Interviewer: The target is ferredoxin from Actinomycetes: MKISVDNDQCAGNGSCFEVDPELFPLDDEGYSEVGQGREVPAGKEDVAQEGVDACPMAALFVEPE

The starting nanobody, numbered sequentially along its chain, is: EVQLVESGGGLVQPGGSLTLSCAASGFTVSTGKNAWYRQAPGKKRELVAGINKRGVTDYMDSVKGRFTISRDNAKNSVYLQMNSLRAEDTAVYYCAARLGVYEREPYWGQGTLVTVSS

Here is the predicted structure of the unmutated complex.
């Protein structure tokens, strides 16, 4: 499972970081550092979906695979 | 069938206020994420405000403090309250909904025109 971010939609809310700080890192200004095609470790798929779901600006998504 | 129908657009003077409505059908607004986008002539469609399933809201800096997104579950509707309107807020405003984590493209409404002019 891979996750990606559209940084143009990220407003620095931090809702994803609160779900899992390791999967959803933020920069010094609070914007997402998820990048593109970030691998989700085995066993963290549900947490990844929860974090993507938490963003009010829908900046994050799960890559179809 | 998922549908979103915007209304409430019109002509308003700078400094004025306007409330946009988005009536949803084919899904329950509280089960998804909702957003408002806008597109000015000759520009890309841009996100202005979002609300998640739990009601947490956020805004782009250009509208923060002036616009408020809200949801009324009883009416299955999403709203955008726009205050302190400026000429640069002139655009077609679109309601959007995402029902899952794989939906990079949202469901779109038809749009409602807001013109801010003297």
């Amino acid at each position: 499972m891979k996750i990606s971010v559209d940084n143009d939609q990220c407003a620095g809310n931090g809702s994803c970081f609160e779900v899992d700080p390791e999967l959803f890192p933020l920069d010094d200004e609070g914007y997402s550092e998820v990048g593109q095609g970030r691998e989700v470790p085995a066993g963290k798929e549900d947490v990844a979906q929860e974090g993507v779901d938490a963003c009010p600006m829908a900046a994050l998504f799960v890559e179809p695979e | 069938e998922v549908q979103l129908v915007e209304s409430g657009g019109g002509l308003v003077q700078p400094g004025g206020s306007l409330t946009l409505s988005c009536a949803a059908s084919g899904f329950t607004v509280s089960t998804g994420k909702n957003a408002w986008y806008r597109q000015a002539p000759g520009k890309k469609r841009e996100l202005v405000a979002g609300i998640n399933k739990r009601g947490v809201t956020d805004y782009m800096d250009s509208v923060k403090g002036r616009f408020t997104i809200s949801r009324d579950n009883a009416k299955n509707s999403v709203y955008l309250q726009m205050n302190s309107l400026r000429a640069e807020d002139t655009a077609v405003y679109y309601c959007a909904a995402r029902l899952g984590v794989y939906e990079r493209e949202p469901y779109w409404g038809q749009g409602t025109l807001v013109t801010v002019s003297s």

All structures and binding outcomes here are computed, so experiments might show something different.

Suppose someone swaps in p.Arg54Leu and p.Asp58Asn, in the binder's CDR2 loop. Would that be an upgrade for binding?

Designer: No, a predicted downgrade, so the start remains our reference, the best design so far. Binder Asp58 rests against target Asn13, Pro56 and Met57, while Arg54 has no lasting contact. The variant cannot be placed reliably. Losing Asp58's charge may matter, but the swaps aren't separated.

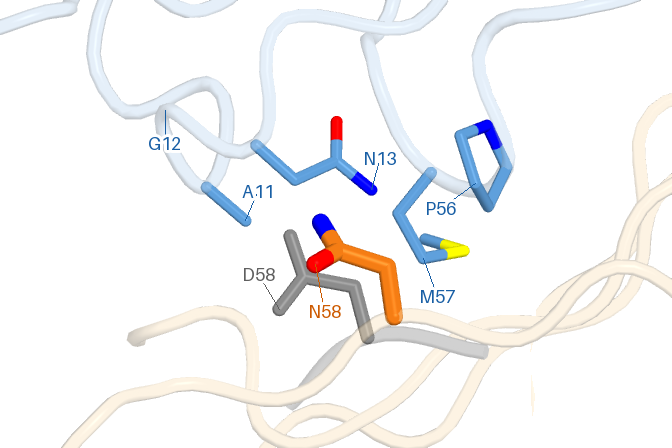
The p.Asp58Asn swap, old side chain gray and new orange, with target Asn13, Pro56 and Met57 in blue. Only one of the repeated predictions is pictured each time, with dashes for its possible hydrogen bonds; the text goes by what most predictions agree on, which may be fewer bonds.

Interviewer: Does the p.Tyr59Arg variant hold on to the target more tightly?

Designer: Seemingly yes, by prediction, and it becomes the reference. Either side chain at this CDR2 position only grazes target Ala11 and Met57. Elsewhere, binder Lys33 gains a salt bridge to target Asp53, and binder Asn52 and Val56 settle against target Ala54 and Pro56, respectively. The benefit may therefore be indirect.

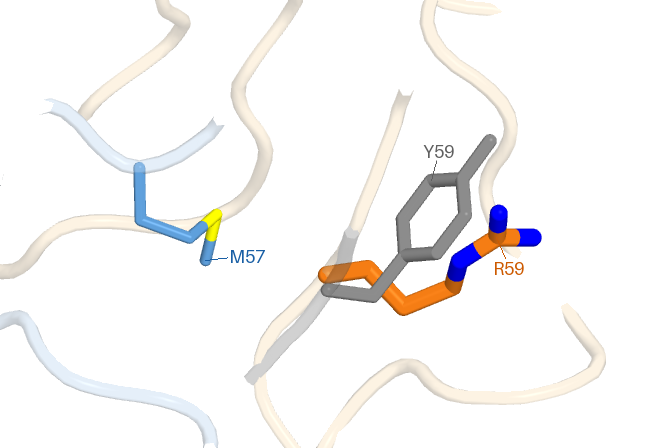
The p.Tyr59Arg swap beside target Met57.

Interviewer: Weaker or stronger: the binder with p.Thr57Phe and p.Arg98Val?

Designer: Neither, as modelled, so the reference stands. Binder position 57 still skims target Asn13 and Pro56, and Val98 in CDR3 meets target Ala58 as arginine does. CDR2 loses some packing against target Asp53 and Pro56, without an evident net cost.

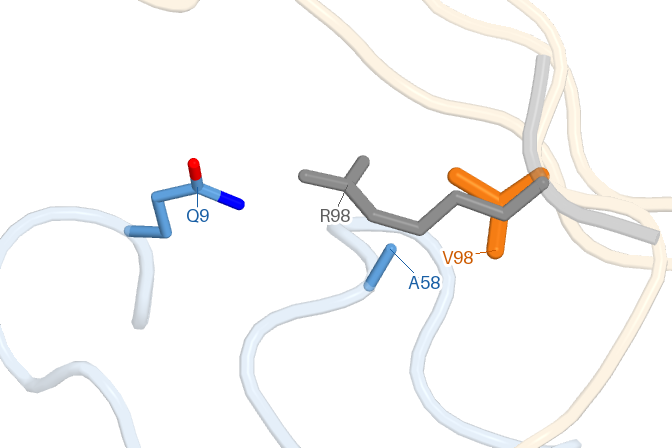
The p.Arg98Val swap with target Gln9 and Ala58.

Interviewer: Would swapping in p.Lys53Arg and p.Val56Ile be an upgrade?

Designer: No, more of a predicted wash, and neither is kept. Binder Arg53 preserves the positive charge and the salt bridge to target Asp53, while Ile56 only brushes the target's Pro56, where valine packs. Binder Lys33 trades its salt bridge for hydrogen bonds to the target backbone, and binder Val101 loses its backbone bond to target Val62.

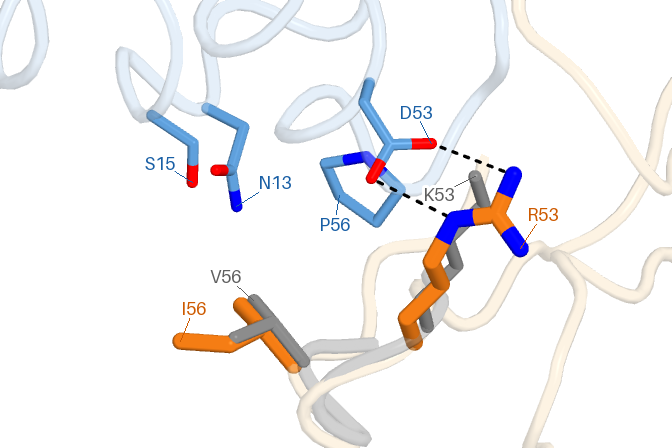
The p.Val56Ile and p.Lys53Arg swaps with target Asn13, Ser15, Asp53 and Pro56.

Interviewer: Does p.Thr57Ser tighten the hold?

Designer: Seemingly not; the modelled grip stays similar, and the reference is unchanged. Serine drops a methyl group at the interface's edge and still grazes target Pro56. Contacts of binder Asn52 with target Ala54 and binder Tyr102 with target Glu63 disappear, apparently at little cost.

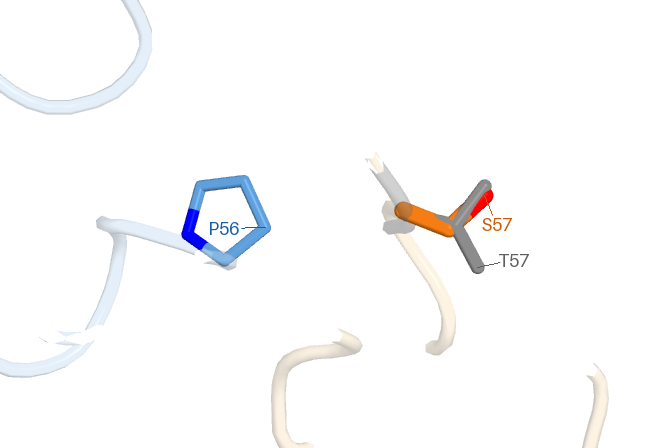
The p.Thr57Ser swap beside target Pro56.

Interviewer: Weaker or stronger with p.Asp58Glu and p.Arg59Asp?

Designer: Far weaker in the prediction, so both are dropped. In the reference, binder Asp58 hydrogen-bonds to target Asn13 and lies against Pro56 and Met57. Glutamate may be too long for that fit, and replacing Arg59 with an acid may add repulsion from this acidic target. With no dependable placement for the variant, both ideas remain inferences.

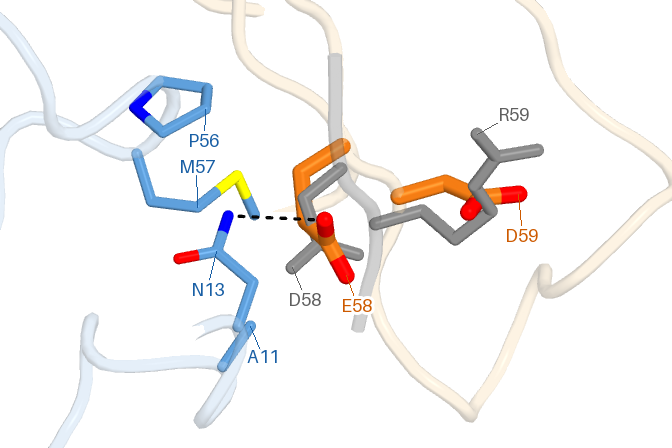
The p.Asp58Glu and p.Arg59Asp swaps with target Ala11, Asn13, Pro56 and Met57.

Interviewer: Suppose p.Thr57Ser comes with p.Glu103Asp. Is that an upgrade?

Designer: Yes, a predicted upgrade, and the pair enters the reference. Binder Ser57 remains peripheral, and neither acid at CDR3 position 103 steadily touches the target. Binder Tyr102 gains packing against target Pro64, while binder Lys33 loses its salt bridge. Since serine alone is neutral, the shorter Asp103 may help by adjusting the loop, alone or together with Ser57.

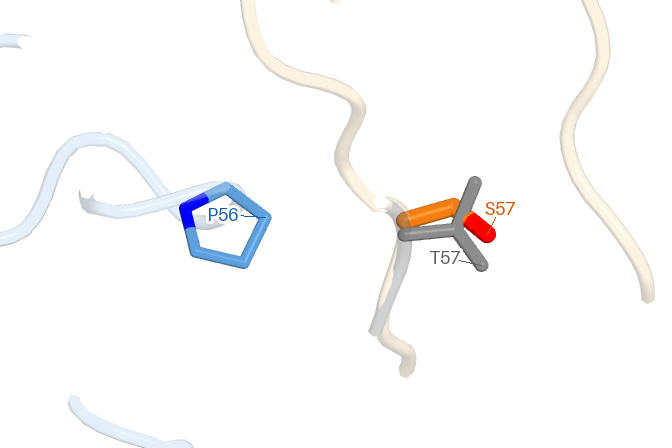
The p.Thr57Ser swap with target Pro56.

Interviewer: Does the p.Val101Ile variant hold on more tightly?

Designer: Seemingly not; its computed grip loosens, so valine stays. Binder Val101 nestles against target Gln49, Val52 and Val62, with a backbone-to-backbone hydrogen bond to Val62. Isoleucine reaches target Asp53 but loses Val62 altogether. Binder Tyr102 also leaves target Glu63 and Pro64, and binder Arg104 loses a salt bridge to target Asp6. One extra carbon seems enough to displace CDR3.

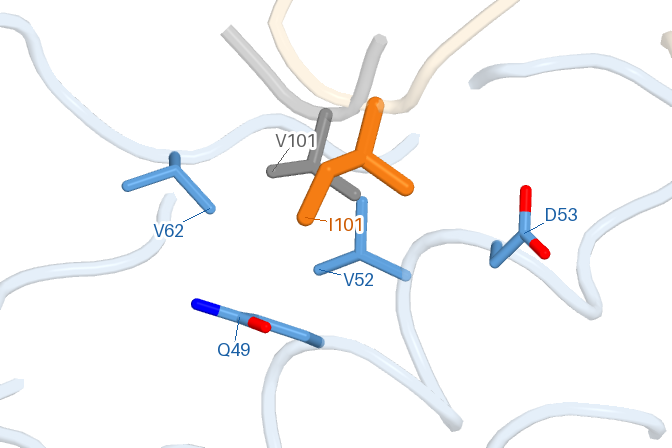
The p.Val101Ile swap among target Gln49, Val52, Asp53 and Val62.

Interviewer: Weaker or stronger: the binder with p.Tyr102Arg?

Designer: Stronger, as predicted, making this the reference. The binder's tyrosine lies along target Val62, Glu63 and Pro64; arginine keeps only Val62, though binder Lys33 regains its bridge to target Asp53. Positive charge may suit the target's acidic C-terminal stretch, even with no salt bridge from Arg102 itself.

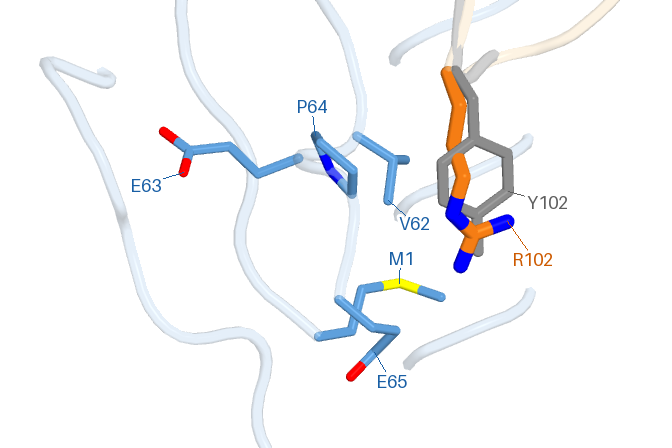
The p.Tyr102Arg swap with target Val62, Glu63, Pro64 and Glu65.

Interviewer: Would p.Arg104Asn be an upgrade for binding?

Designer: No, a large predicted downgrade, so arginine stays. Asparagine still meets target Phe61 but, being short and neutral, cannot keep the salt bridge to target Asp6. Binder Lys33 also loses its bridge, gaining a hydrogen bond to target Cys55's backbone. Packing alone apparently cannot replace those charge pairs.

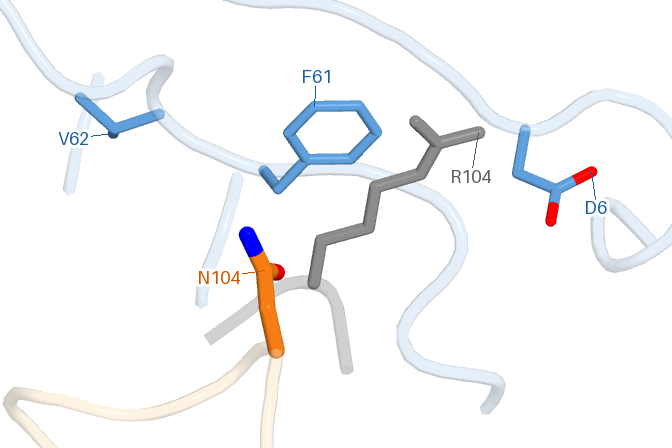
The p.Arg104Asn swap with target Asp6, Phe61 and Val62.

Interviewer: Do p.Arg98Thr and p.Arg102Trp give a tighter hold?

Designer: Seemingly not; the predicted grip loosens sharply, and the reference stands. Binder Arg98 and Arg102 contact target Ala58 and Val62, respectively, but the variant's position is uncertain. Removing two positive charges could reduce attraction, or tryptophan could crowd the site; this round cannot say which.

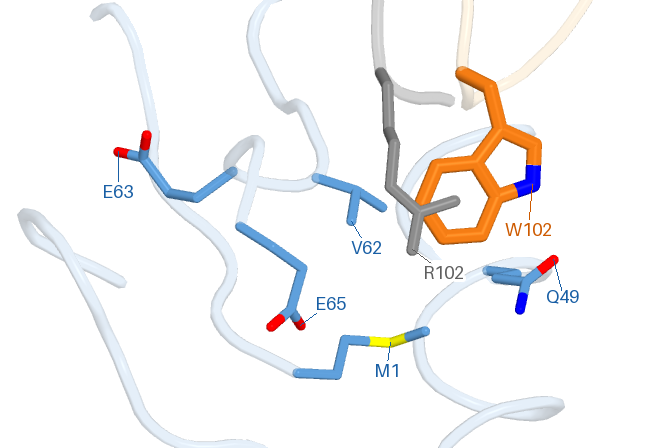
The p.Arg102Trp swap with target Val62, Glu63 and Glu65.

Interviewer: Weaker or stronger with p.Arg59Glu and p.Arg98Lys?

Designer: Neither, by prediction, so the pair isn't kept. Binder Lys98 stays against target Ala58 and adds a hydrogen bond to its backbone, while Glu59 still just skims target Ala11 and Met57. The new bond might offset a cost of the charge reversal, or position 59 may not need positive charge.

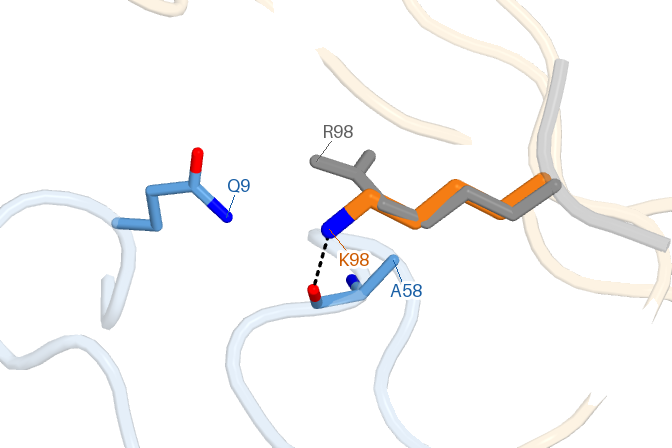
The p.Arg98Lys swap with target Gln9 and Ala58.

Interviewer: Suppose someone restores tyrosine with p.Arg59Tyr. An upgrade?

Designer: No, a computed downgrade, so Arg59 remains. Its faint contacts are unchanged by the swap, but binder Lys33 loses its bridge to target Asp53, while the binder gains contacts with target Asn13, Cys55 and Pro56. That bridge may contribute, although round seven improves despite losing it.

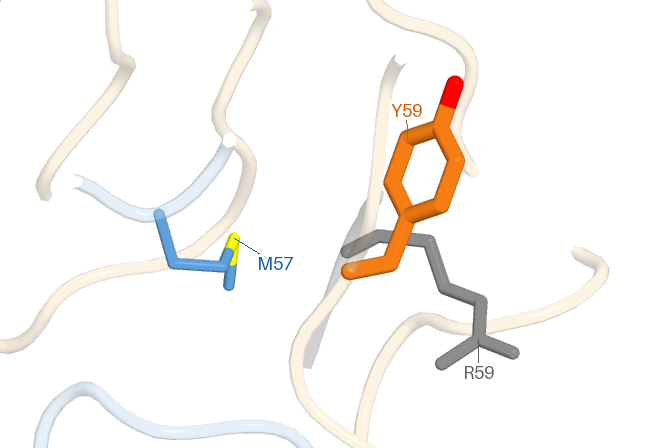
The p.Arg59Tyr swap beside target Met57.

Interviewer: Does the variant with p.Lys33Arg and p.Arg104Trp hold on more tightly?

Designer: Seemingly not; its modelled grip is far looser, and both are dropped. In CDR1, Arg33 keeps lysine's contacts with target Val52, Asp53 and Ala58. Binder Trp104, however, abandons target Asp6 and Phe61 for Pro64. Given the asparagine result, the lost Asp6 bridge is the likelier cause, though it isn't isolated here.

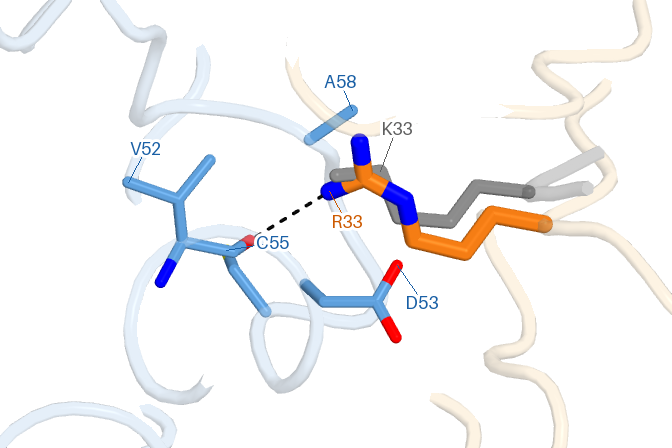
The p.Lys33Arg swap with target Val52, Asp53, Cys55 and Ala58.

Interviewer: Weaker or stronger: the binder with p.Asn34Met and p.Gly100Thr?

Designer: Stronger in the prediction, and both join the reference. Position 34 in CDR1 only grazes target Pro56 either way, and position 100 in CDR3 has no lasting target contact, so contacts don't explain the gain. Threonine might stiffen the loop, or methionine improve the binder's internal packing.

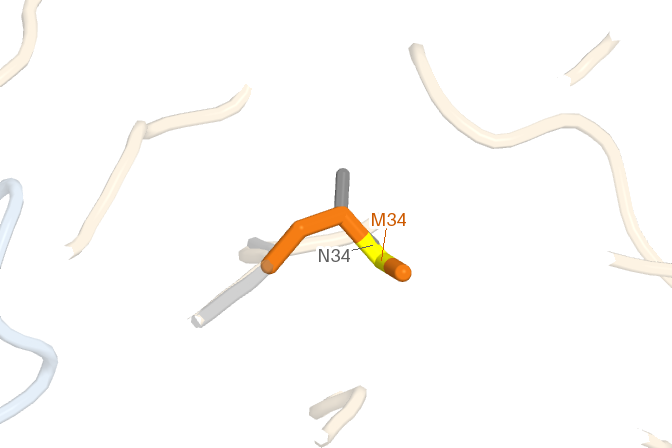
The p.Asn34Met swap, with no target residue close enough to draw.

Interviewer: Would swapping in p.Gly50Leu and p.Val101Tyr be an upgrade?

Designer: No, a steep predicted downgrade, leaving the reference unchanged. No trustworthy bound arrangement emerges. Binder Gly50 lies just beside target Pro56 and Met57, where leucine may not fit, and tyrosine is much bulkier than the isoleucine already disfavored at 101. Either could crowd the interface.

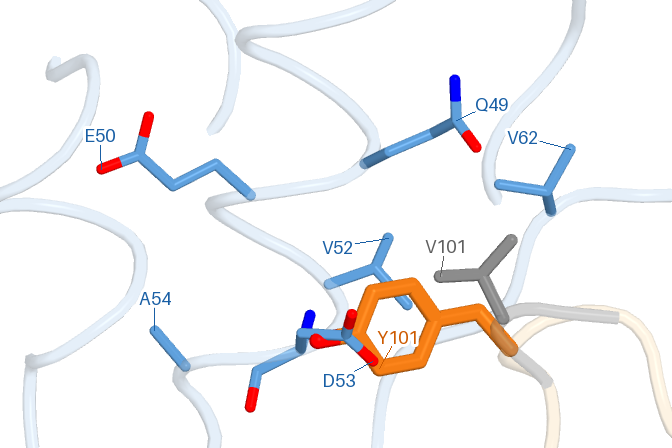
The p.Val101Tyr swap, laid onto the earlier design's pose, with target Gln49, Val52, Asp53 and Val62.

Interviewer: Do p.Ser57Lys and p.Arg102His tighten the hold?

Designer: Seemingly not; the computed grip loosens greatly, so neither is kept. Binder Lys57 only brushes target Pro56, while His102 stays against target Val62 and adds a hydrogen bond to its backbone. Binder Lys44 even gains a salt bridge to target Asp8. These contacts don't explain the drop, though losing Arg102's charge might.

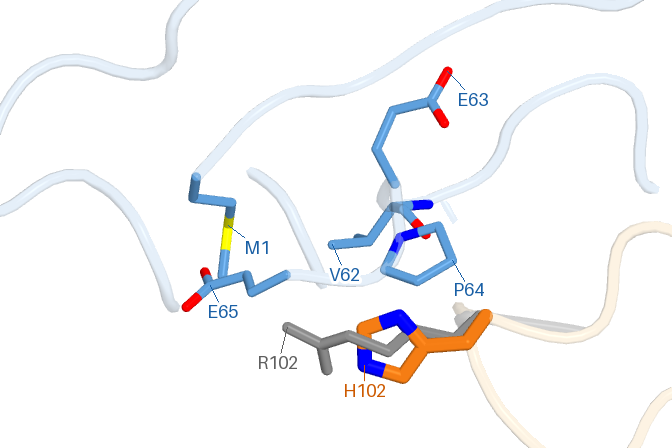
The p.Arg102His swap with target Val62, Glu63, Pro64 and Glu65.

Interviewer: Which design comes out best overall?

Designer: The one carrying p.Asn34Met, p.Thr57Ser, p.Tyr59Arg, p.Gly100Thr, p.Tyr102Arg and p.Glu103Asp. It is predicted to bind far better than the start, with a confidently modelled interface: EVQLVESGGGLVQPGGSLTLSCAASGFTVSTGKMAWYRQAPGKKRELVAGINKRGVSDRMDSVKGRFTISRDNAKNSVYLQMNSLRAEDTAVYYCAARLTVRDREPYWGQGTLVTVSS

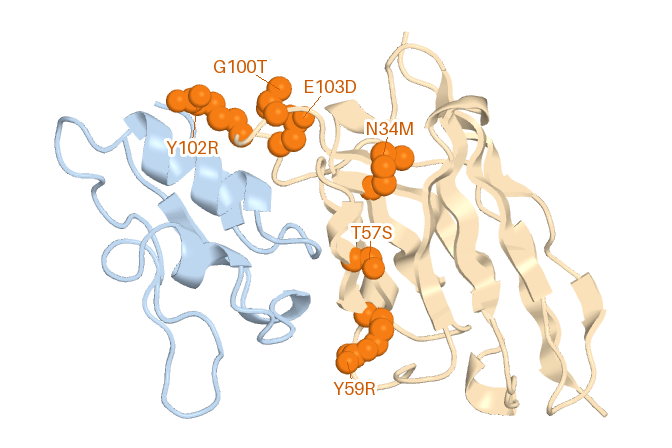
The final complex, target pale blue and binder pale orange, with side chains that differ from the start as orange spheres.

Interviewer: What does this target want from a binder?

Designer: The predictions favor positive side chains facing its acids: binder Lys33 and Lys53 at target Asp53, and especially binder Arg104 at target Asp6. Arginine also beats tyrosine at binder positions 59 and 102, and Met34 with Thr100 helps for reasons the contacts leave open.

They also favor a compact fit. Binder Val101 pairs with target Val62's backbone, binder Ile51 and Asn52 bond to the backbone of target Pro56 and Ala54, and binder Asp58 to target Asn13. From the framework, Tyr37, Leu47 and Met60 cover target Gln9 and Met57, though no round tests them.

They disfavor extra bulk at binder position 101 and losing the charge at 104. Paired swaps also suggest caution about replacing Asp58 or Arg102, or enlarging Gly50.